# A nanobody against a ChrR-like cupin

The target is a ChrR-like cupin domain-containing protein from unclassified Armatimonadota.

Target sequence: MDDSATAMELWDFSEQAWSPSPTEAPGCFSKHFRRADGFKVVLVRLDAGAEYPAFVVPNGADYYVVDGRASLNGTVLSAGSYARVPSGGTAHARSDAGCVVLCLYPPAGYRHLRGGTQ

Starting nanobody, numbered sequentially along the chain: QVQLVESGGGSVQAGGSLRLSCAASGKTQGIFYMGWFRQAPGKEREGVAALDTADDTTYYADSVKGRFTVSLDNAKNTVYLQMNSLKPEDTALYYCAAKLNDFDDTLRVRYYNYWGQGTQVTVSA

Here is the predicted structure of the unmutated complex.
């Protein structure tokens, strides 16, 4: 495969195993891909009733609900919904029925607020 | 989807050296970190060393700093662990592992997604 700047980057999340989220919150799982330009692509699964503790996105983040329903910062989003948290904002997600959300983070990613684990 | 095969284990007297190798194959473009872990009999698996595949930054457990060096040969998709000044306490089954995430604790077992079968290192007094 060519290594030029125009080459497509391809990643199949269906072949990657879910990892428990670093917060260790029950029912929170993720899959990750690091793009060559430093952006991180994260697929997050919240099982029914799960809550992802709040975190800061220094350079913002984009979210797209792939499946189910998610509450992001108090707003309920169904599959097909797109949301952006601006630079310096906070993201806090939960899901009563479960969901899968695609997340895109620029370099510097995110920082967990209180209760994050290392 | 990622396969890891360790080699280079063996027996050595205290003060000696060994070099472990880990060949990675499969869908390796998704790997953020390559790590080395070890498990001594009756102990929990613990992190030894890790390397960020993007910039070759290295991380070490305090117990091995200055004695062990992790390195990567991108052309061969192979990570190495050079172990010098070996001590009996280094006796363990050593595992290569691949981390497909950027979680901060680079030596935390639960953050690693794929594991090799392990290679035994035995250090005699």
């Amino acid at each position: 495969m060519d290594d030029s700047a125009t080459a497509m980057e391809l990643w199949d999340f269906s072949e990657q195993a879910w990892s428990p989220s670093p917060t260790e919150a029950p029912g929170c799982f993720s899959k990750h891909f690091r793009r060559a330009d430093g952006f991180k692509v994260v697929l997050v699964r919240l099982d029914a009733g799960a809550e992802y503790p709040a975190f800061v996105v220094p350079n913002g983040a984009d979210y797209y609900v792939v499946d189910g329903r998610a509450s992001l910062n108090g707003t309920v989003l169904s599959a097909g919904s797109y949301a952006r948290v601006p630079s310096g904002g906070t993201a806090h997600a939960r899901s009563d029925a479960g969901c899968v959300v695609l997340c895109l983070y620029p370099p510097a990613g995110y920082r967990h607020l209180r209760g994050g684990t290392q | 989807q990622v396969q890891l095969v360790e080699s280079g284990g063996g027996s050595v007297q205290a003060g000696g050296s060994l070099r472990l190798s880990c060949a990675a194959s499969g869908k390796t473009q998704g790997i953020f970190y390559m790590g080395w872990f070890r498990q001594a009999p009756g102990k929990e698996r613990e992190g030894v060393a890790a390397l960020d595949t993007a910039d070759d930054t290295t991380y070490y457990a305090d117990s091995v700093k200055g004695r062990f060096t992790v390195s990567l040969d991108n052309a061969k998709n192979t990570v190495y662990l050079q172990m010098n000044s070996l001590k009996p306490e280094d006796t363990a089954l050593y595992y290569c592992a691949a981390k497909l995430n950027d979680f901060d604790d680079t030596l935390r077992v639960r953050y690693y997604n794929y594991w090799g079968q392990g290679t035994q290192v035995t250090v005699s007094a």

Every structure and outcome here comes from computational prediction, with no experimental measurement behind it.

## CDR1 and the far end of CDR3

The binder with Q29V and R108T is predicted to be comparable to the starting design, which remains the incumbent. These mutations put a small hydrophobic side chain in CDR1 and remove a positive charge from CDR3. Neither design settles reliably on the target, so there are no contacts to compare.

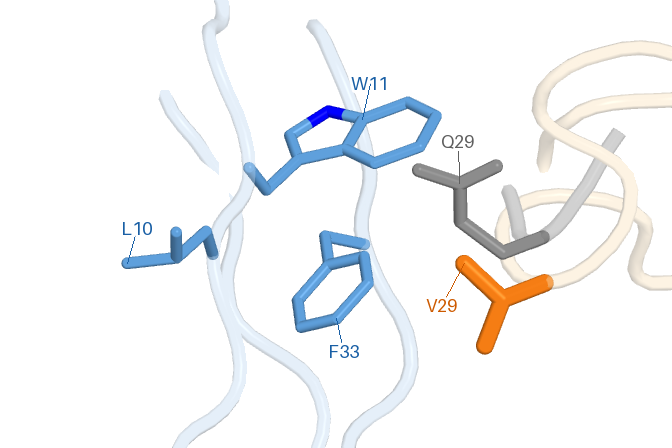
Q29V near target Leu10, Trp11 and Phe33, with the old side chain gray, the new one orange and target residues blue, as in all the close-ups. Here and below, any dashes link polar atoms that lie close in one sampled model; the text counts only contacts that most of the models share.

Put simply, Y111E with N113R is expected to make the binder stick less tightly. Two charged side chains replace an aromatic ring and a neutral amide in CDR3. The placement remains uncertain, so contacts cannot explain the decline.

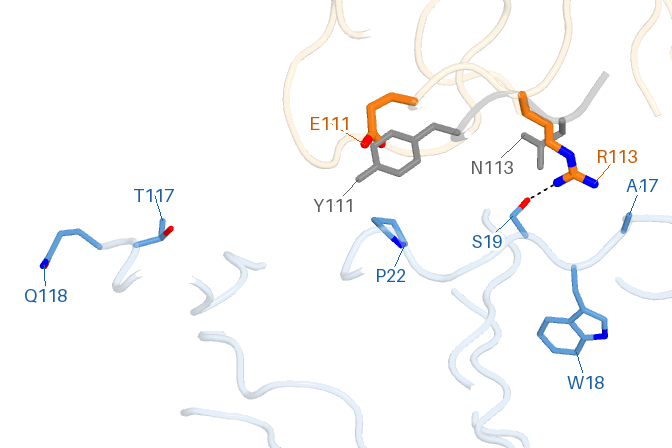
Y111E and N113R near target Ala17, Trp18, Ser19 and Pro22.

Y111F alone is predicted to give a better binder than the incumbent. The nanobody now has a well-defined position, with its Phe111 resting against Pro22 in a target loop. Aromatic rings pair well with proline, and since only a hydroxyl has been removed, this spot seems to prefer a fully nonpolar ring. Y111F is carried forward.

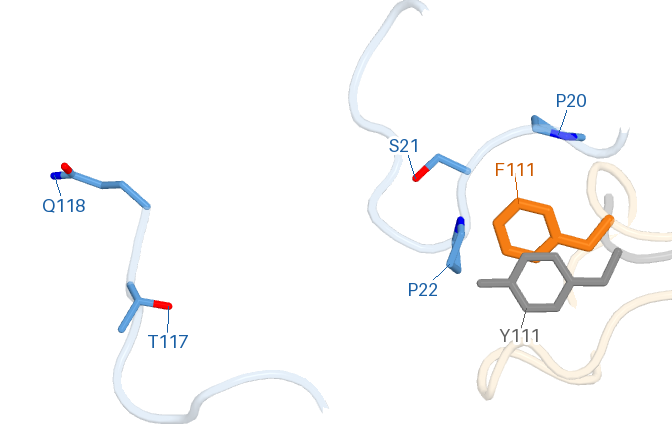
Y111F beside target Pro20, Ser21 and Pro22.

For the variant with R110K and F111Y, the interface is predicted to bind worse. In the incumbent, binder Arg110 lies against target Pro20 and Phe111 against Pro22; the variant has no dependable placement. Restoring the hydroxyl may be enough to explain this, given the previous variant, but lysine's share is unknown.

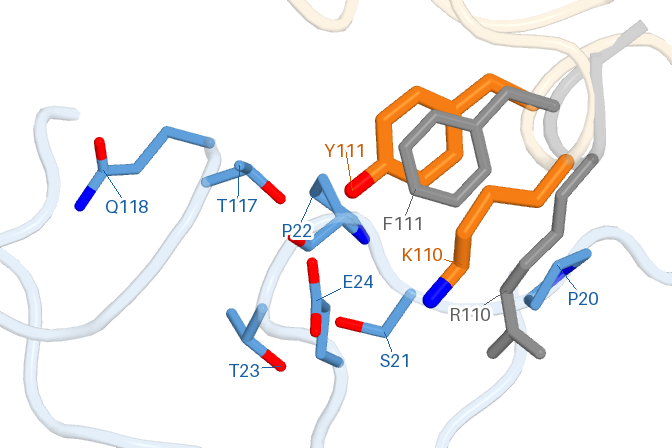
R110K and F111Y along the target loop from Pro20 to Glu24.

## The loops facing the target's strands

Relative to the incumbent, G30P with F103L is expected to bind worse. Binder Gly30 grazes target Trp11, while Phe103 spans target Ser19, Pro22 and His32. After the mutations, the complex becomes uncertain. Proline may restrict CDR1, or leucine may fit poorly where the flat ring sat, and the pair cannot distinguish these explanations.

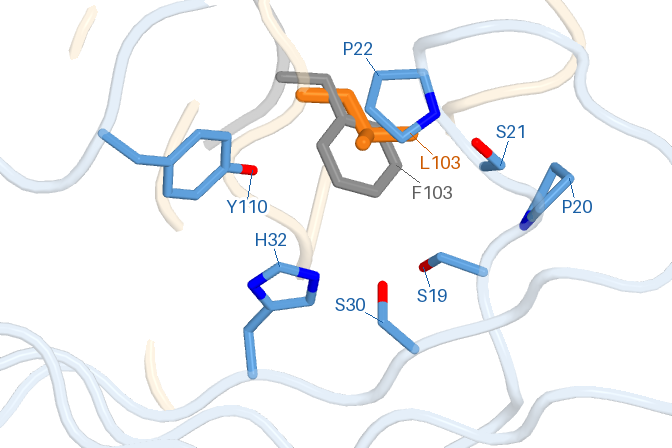
F103L near target Ser19, Pro22 and His32, with the variant laid onto the earlier design's pose.

The binder with A54D and D102N is a far weaker predicted hit than the incumbent. Ala54 in CDR2 only brushes target Arg34, whereas Asp102 in CDR3 forms a salt bridge with target Lys40. Asparagine keeps aspartate's shape but lacks its charge, a plausible reason the variant finds no reliable position. The new Asp54 could also contribute.

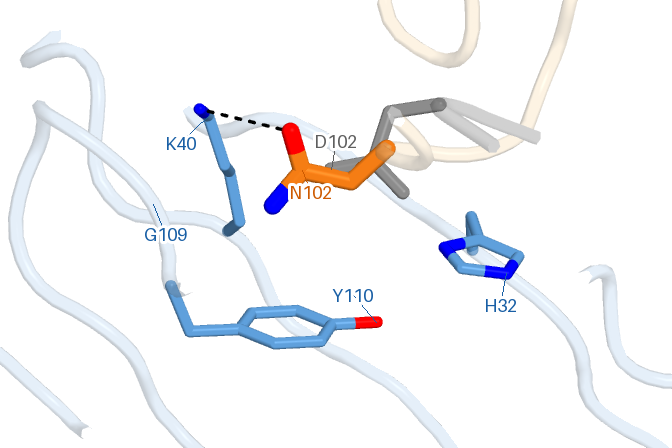
D102N near target His32, Lys40 and Tyr110.

F32L with N101P is expected to make the binder stick much less tightly. Binder Phe32 lies across target His32 and Arg34, and binder Asn101 touches target His32 and hydrogen-bonds to Ser19. Leucine lacks the broad aromatic face, while proline cannot supply the amide's hydrogen bond and constrains the backbone. Either change might account for the loss of a defined complex.

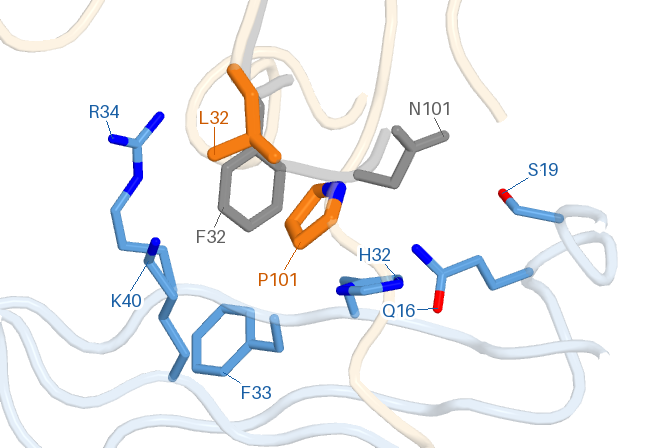
F32L and N101P near target Ser19, His32 and Arg34, with the variant laid onto the earlier design's pose.

L100R with D102F is predicted to yield a far poorer binder than the incumbent. Binder Leu100 normally leans on target Gln16, and Asp102 pairs with Lys40, but this variant cannot be placed with confidence. It removes a negative charge and adds a positive one, which plausibly suits the lysine's neighborhood poorly. The new ring's bulk may matter too.

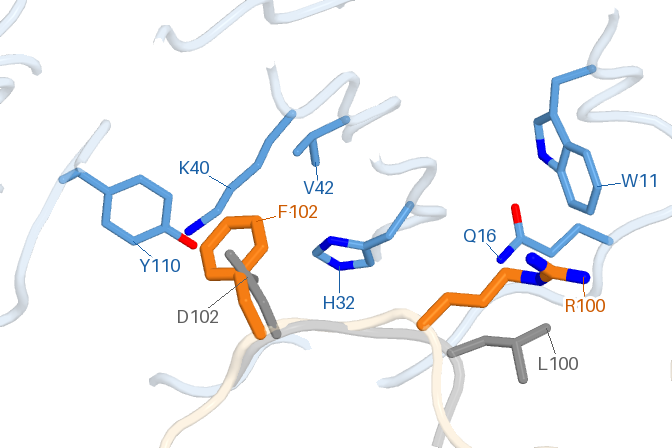
L100R and D102F near target Gln16, His32 and Lys40.

For the variant with Q29R and F103S, the interface is predicted to bind better. Binder Gln29 sat against target Trp11; the longer, charged Arg29 forms a salt bridge with Glu9, touches Phe33 and hydrogen-bonds to the backbone of Arg34. Binder Ser103 keeps only the Pro22 contact of the former phenylalanine, so a large ring there is evidently not essential.

The nanobody also moves. Its Phe32 backbone gains a hydrogen bond to target Arg34, and Asp102 gains hydrogen bonds to target His32 and Tyr110, while Asn101 loses its bond to Ser19. The gain belongs to the pair, and both mutations enter the incumbent.

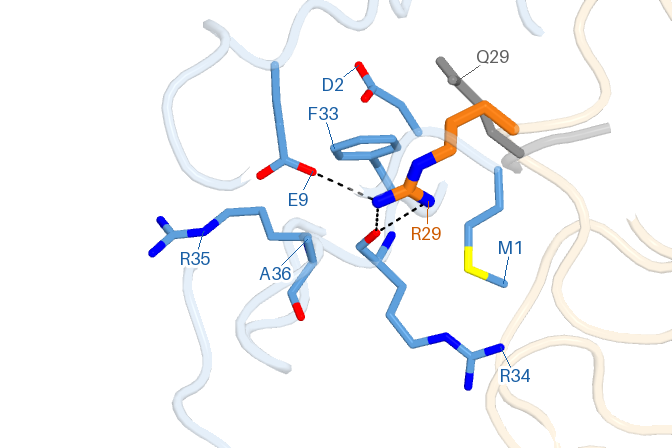
Q29R near target Glu9, Phe33 and Arg34.

## CDR1 beside target Trp11

Relative to the incumbent, G30I with I31L is expected to bind far worse. Binder Gly30 and Ile31 make only glancing contact with target Trp11 and Arg34, respectively, so those contacts say little about why the placement becomes unreliable. Isoleucine branches close to the backbone and may disturb a loop shape that glycine allows, though Leu31 could equally be responsible.

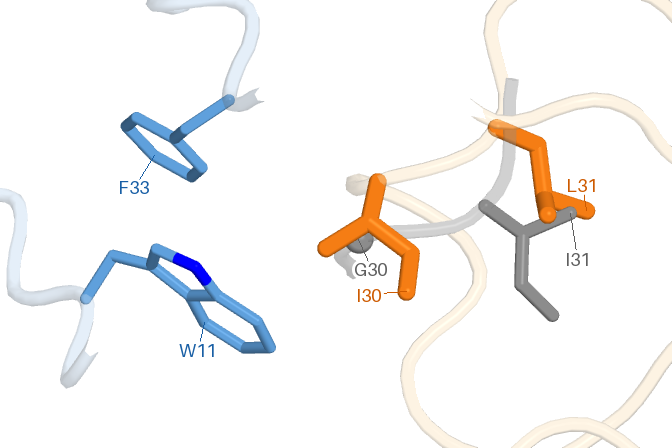
G30I and I31L near target Trp11 and Phe33.

The binder with G30F and T106V is a far stronger predicted hit than the incumbent. Where glycine skimmed target Trp11, Phe30 nestles among Trp11, Glu15, Gln16 and Phe33. Its ring can bury surface against both aromatic residues and the carbon portions of the polar ones. Binder position 106 makes no lasting target contact as threonine or valine, so Phe30 is the likelier cause, although the two are not separated.

The binder resettles as well. Its Arg29 trades the Glu9 salt bridge for contact with Trp11 and a hydrogen bond to the Leu10 backbone. Binder Lys27 leaves Trp11 and now rests against Glu15 without their former salt bridge. A broad buried surface can apparently outweigh lost charge pairs. Both mutations are kept.

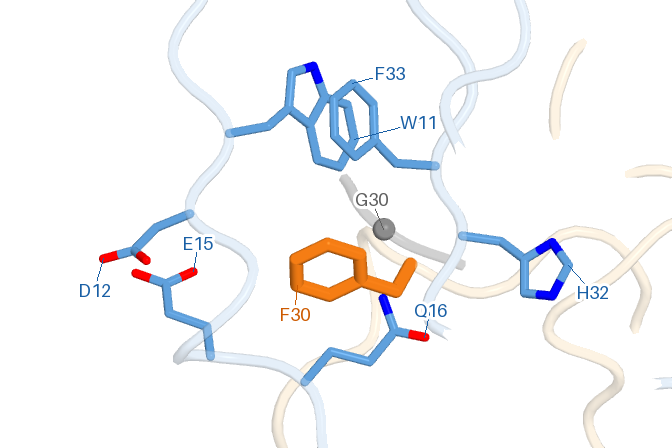
G30F among target Trp11, Glu15, Gln16 and Phe33.

## Across the CDR1 and CDR3 contact surfaces

Put simply, L100I with N113R is expected to make the binder stick far less tightly. Binder Ile100 still touches target Gln16, and Arg113 still hydrogen-bonds to Ser19 as asparagine did. However, the nanobody is displaced and its Phe111 loses contact with target Thr23. The new side chains may preserve their partners at the expense of the overall fit, but the contacts do not fully explain so large a drop.

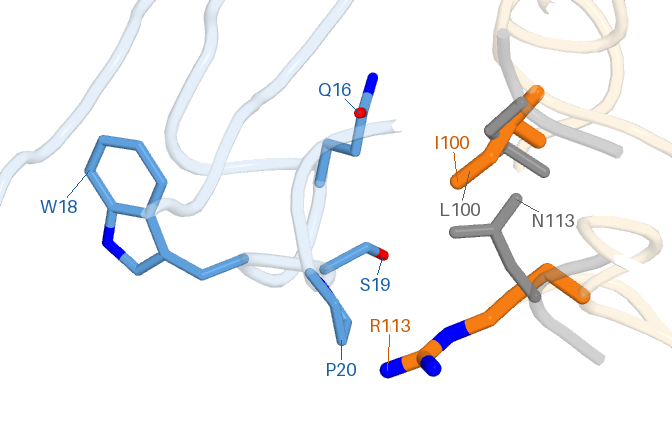
L100I and N113R near target Gln16, Trp18, Ser19 and Pro20.

R29Q is predicted to give a much poorer binder than the incumbent. Without Arg29's hydrogen bond to the target's Leu10 backbone and its contact with Trp11, the complex is no longer well defined. This single reversion shows that the current design depends on arginine, perhaps because its long side chain can lie along tryptophan while donating a hydrogen bond. Glutamine is shorter and uncharged.

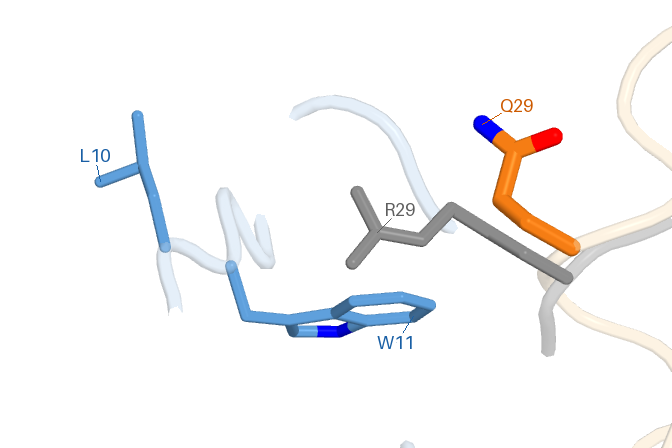
R29Q beside target Leu10 and Trp11.

For the variant with R29F and F32D, the interface is predicted to bind far worse, and its geometry is uncertain. Phenylalanine at binder position 29 cannot make arginine's side-chain hydrogen bond. Binder Phe32 had covered target His32, Phe33, Arg34 and Lys40, with a backbone hydrogen bond to Arg34. Aspartate might seem suited to those basic neighbors, but it offers much less surface. Either mutation could drive the loss.

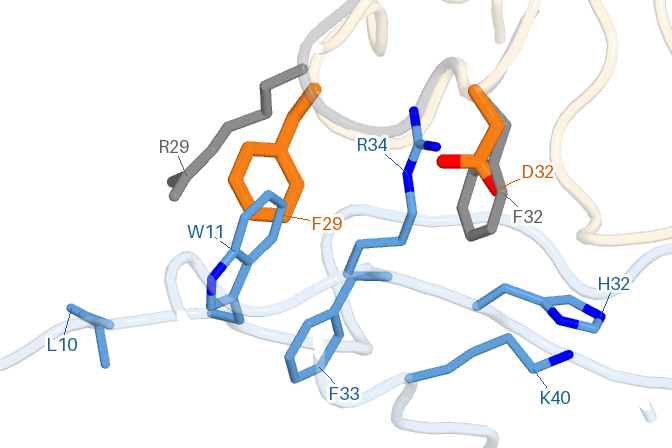
R29F and F32D near target Leu10, Trp11, His32 to Arg34 and Lys40, with the variant laid onto the earlier design's pose.

Relative to the incumbent, D102T is expected to bind worse. Binder Thr102 still touches target Lys40, but the salt bridge is gone. This is the cleanest evidence that the position wants a negative charge, and it agrees with the earlier paired variants carrying asparagine or phenylalanine here.

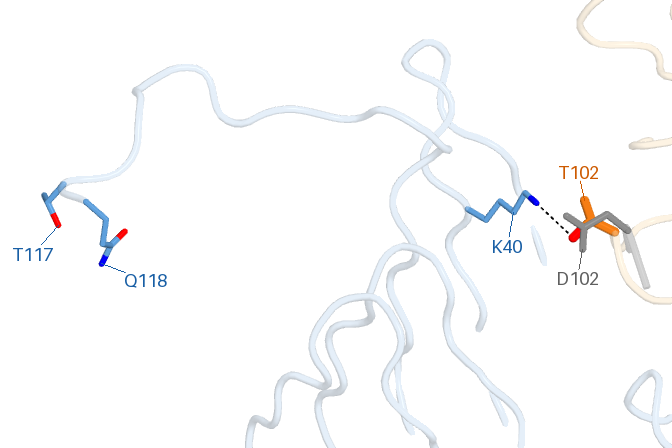
D102T beside target Lys40.

The binder with N113T is a far weaker predicted hit than the incumbent. Binder Asn113 hydrogen-bonds to target Ser19, which the shorter threonine hardly reaches. Binder Leu100 also loses target Gln16, and a new salt bridge from binder Arg108 to target Glu24 does not compensate. Since Arg113 kept the hydrogen bond in another poorly rated variant, asparagine's size may matter alongside its bonding.

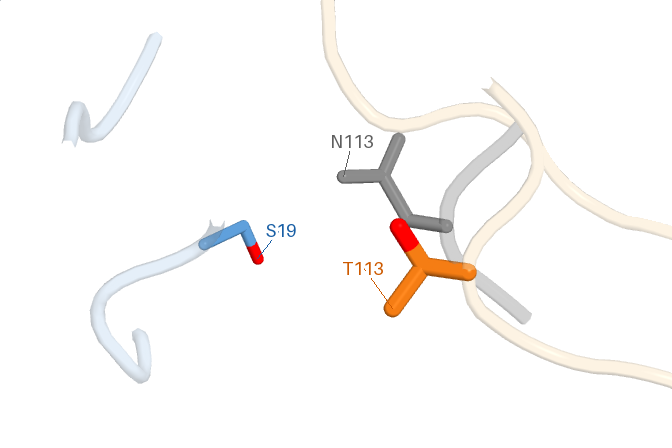
N113T beside target Ser19.

F30S is expected to make the binder stick much less tightly. Serine is too small to replace the ring's contacts with target Trp11, Glu15, Gln16 and Phe33, and no reliable placement emerges. Binder Val106 is still present, which strengthens the inference that Phe30 supplied much of their joint gain.

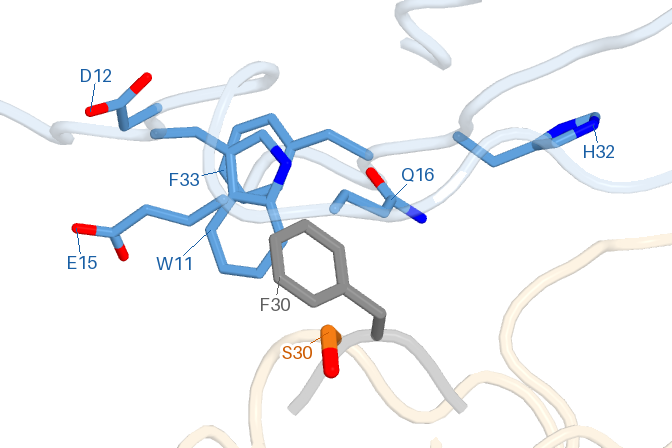
F30S among target Trp11, Glu15, Gln16 and Phe33.

F30S with F111Q is predicted to make a far poorer binder than the incumbent. This variant does take up a defined, altered position, in which binder Ser30 touches only Trp11. Binder Gln111 hydrogen-bonds to target Glu24 in place of the ring's contacts with Pro22 and Thr23.

Binder Arg29 gains contact with target Phe33 and Arg110 with Glu24, but the Arg29 bond to Leu10 and the Leu100 contact with Gln16 disappear. F30S is already very costly alone, so glutamine's own effect is unclear, beyond its failure to rescue the design.

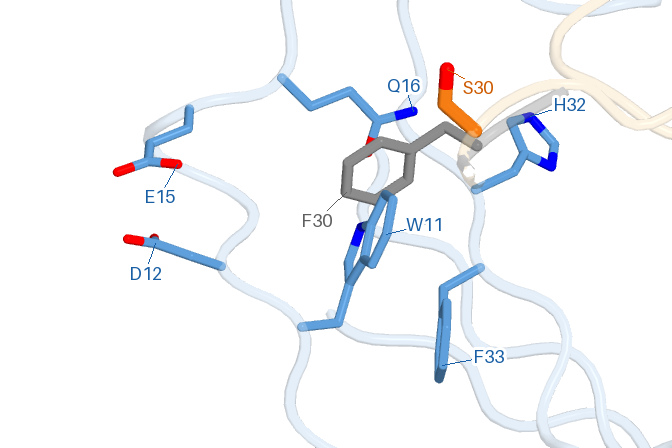
F30S near target Trp11, Asp12, Glu15, Gln16, His32 and Phe33.

## The whole interface

The best design carries Q29R, G30F, F103S, T106V and Y111F. It is predicted to bind far better than the start, with a confidently modelled interface.

Final sequence: QVQLVESGGGSVQAGGSLRLSCAASGKTRFIFYMGWFRQAPGKEREGVAALDTADDTTYYADSVKGRFTVSLDNAKNTVYLQMNSLKPEDTALYYCAAKLNDSDDVLRVRFYNYWGQGTQVTVSA

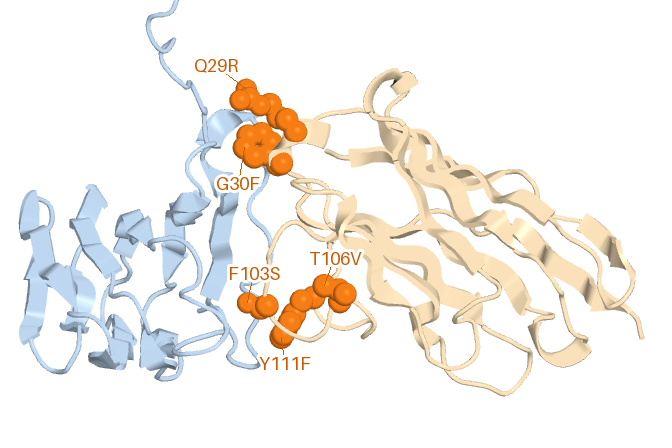
The final complex, with the target pale blue, the binder pale orange and side chains that differ from the start as orange spheres.

In CDR1, the predictions favor Arg29 against target Trp11 and the Leu10 backbone, and an aromatic ring at position 30 to fill the patch around Trp11 and Phe33. Binder Phe32 covers the target strand from His32 to Arg34, though it is only ever mutated alongside another residue. Binder Asp52 and Thr53 in CDR2 add a salt bridge and a hydrogen bond to Arg34, both untested by mutation.

In CDR3, they favor an acidic residue at 102 opposite target Lys40, a nonpolar ring at 111 against Pro22 and Thr23, and asparagine at 113 bonding to Ser19. Supporting contacts come from binder Leu100 on Gln16, Asn101 on Pro22 and His32, a small Ser103 on Pro22, and Arg110 paired with Glu24.

The predictions argue against shortening Arg29 to glutamine, shrinking Phe30 to serine, neutralizing Asp102, placing tyrosine at 111 or exchanging Asn113 for threonine. They also caution against counting on an extra salt bridge or hydrogen bond when it comes at the cost of these contacts.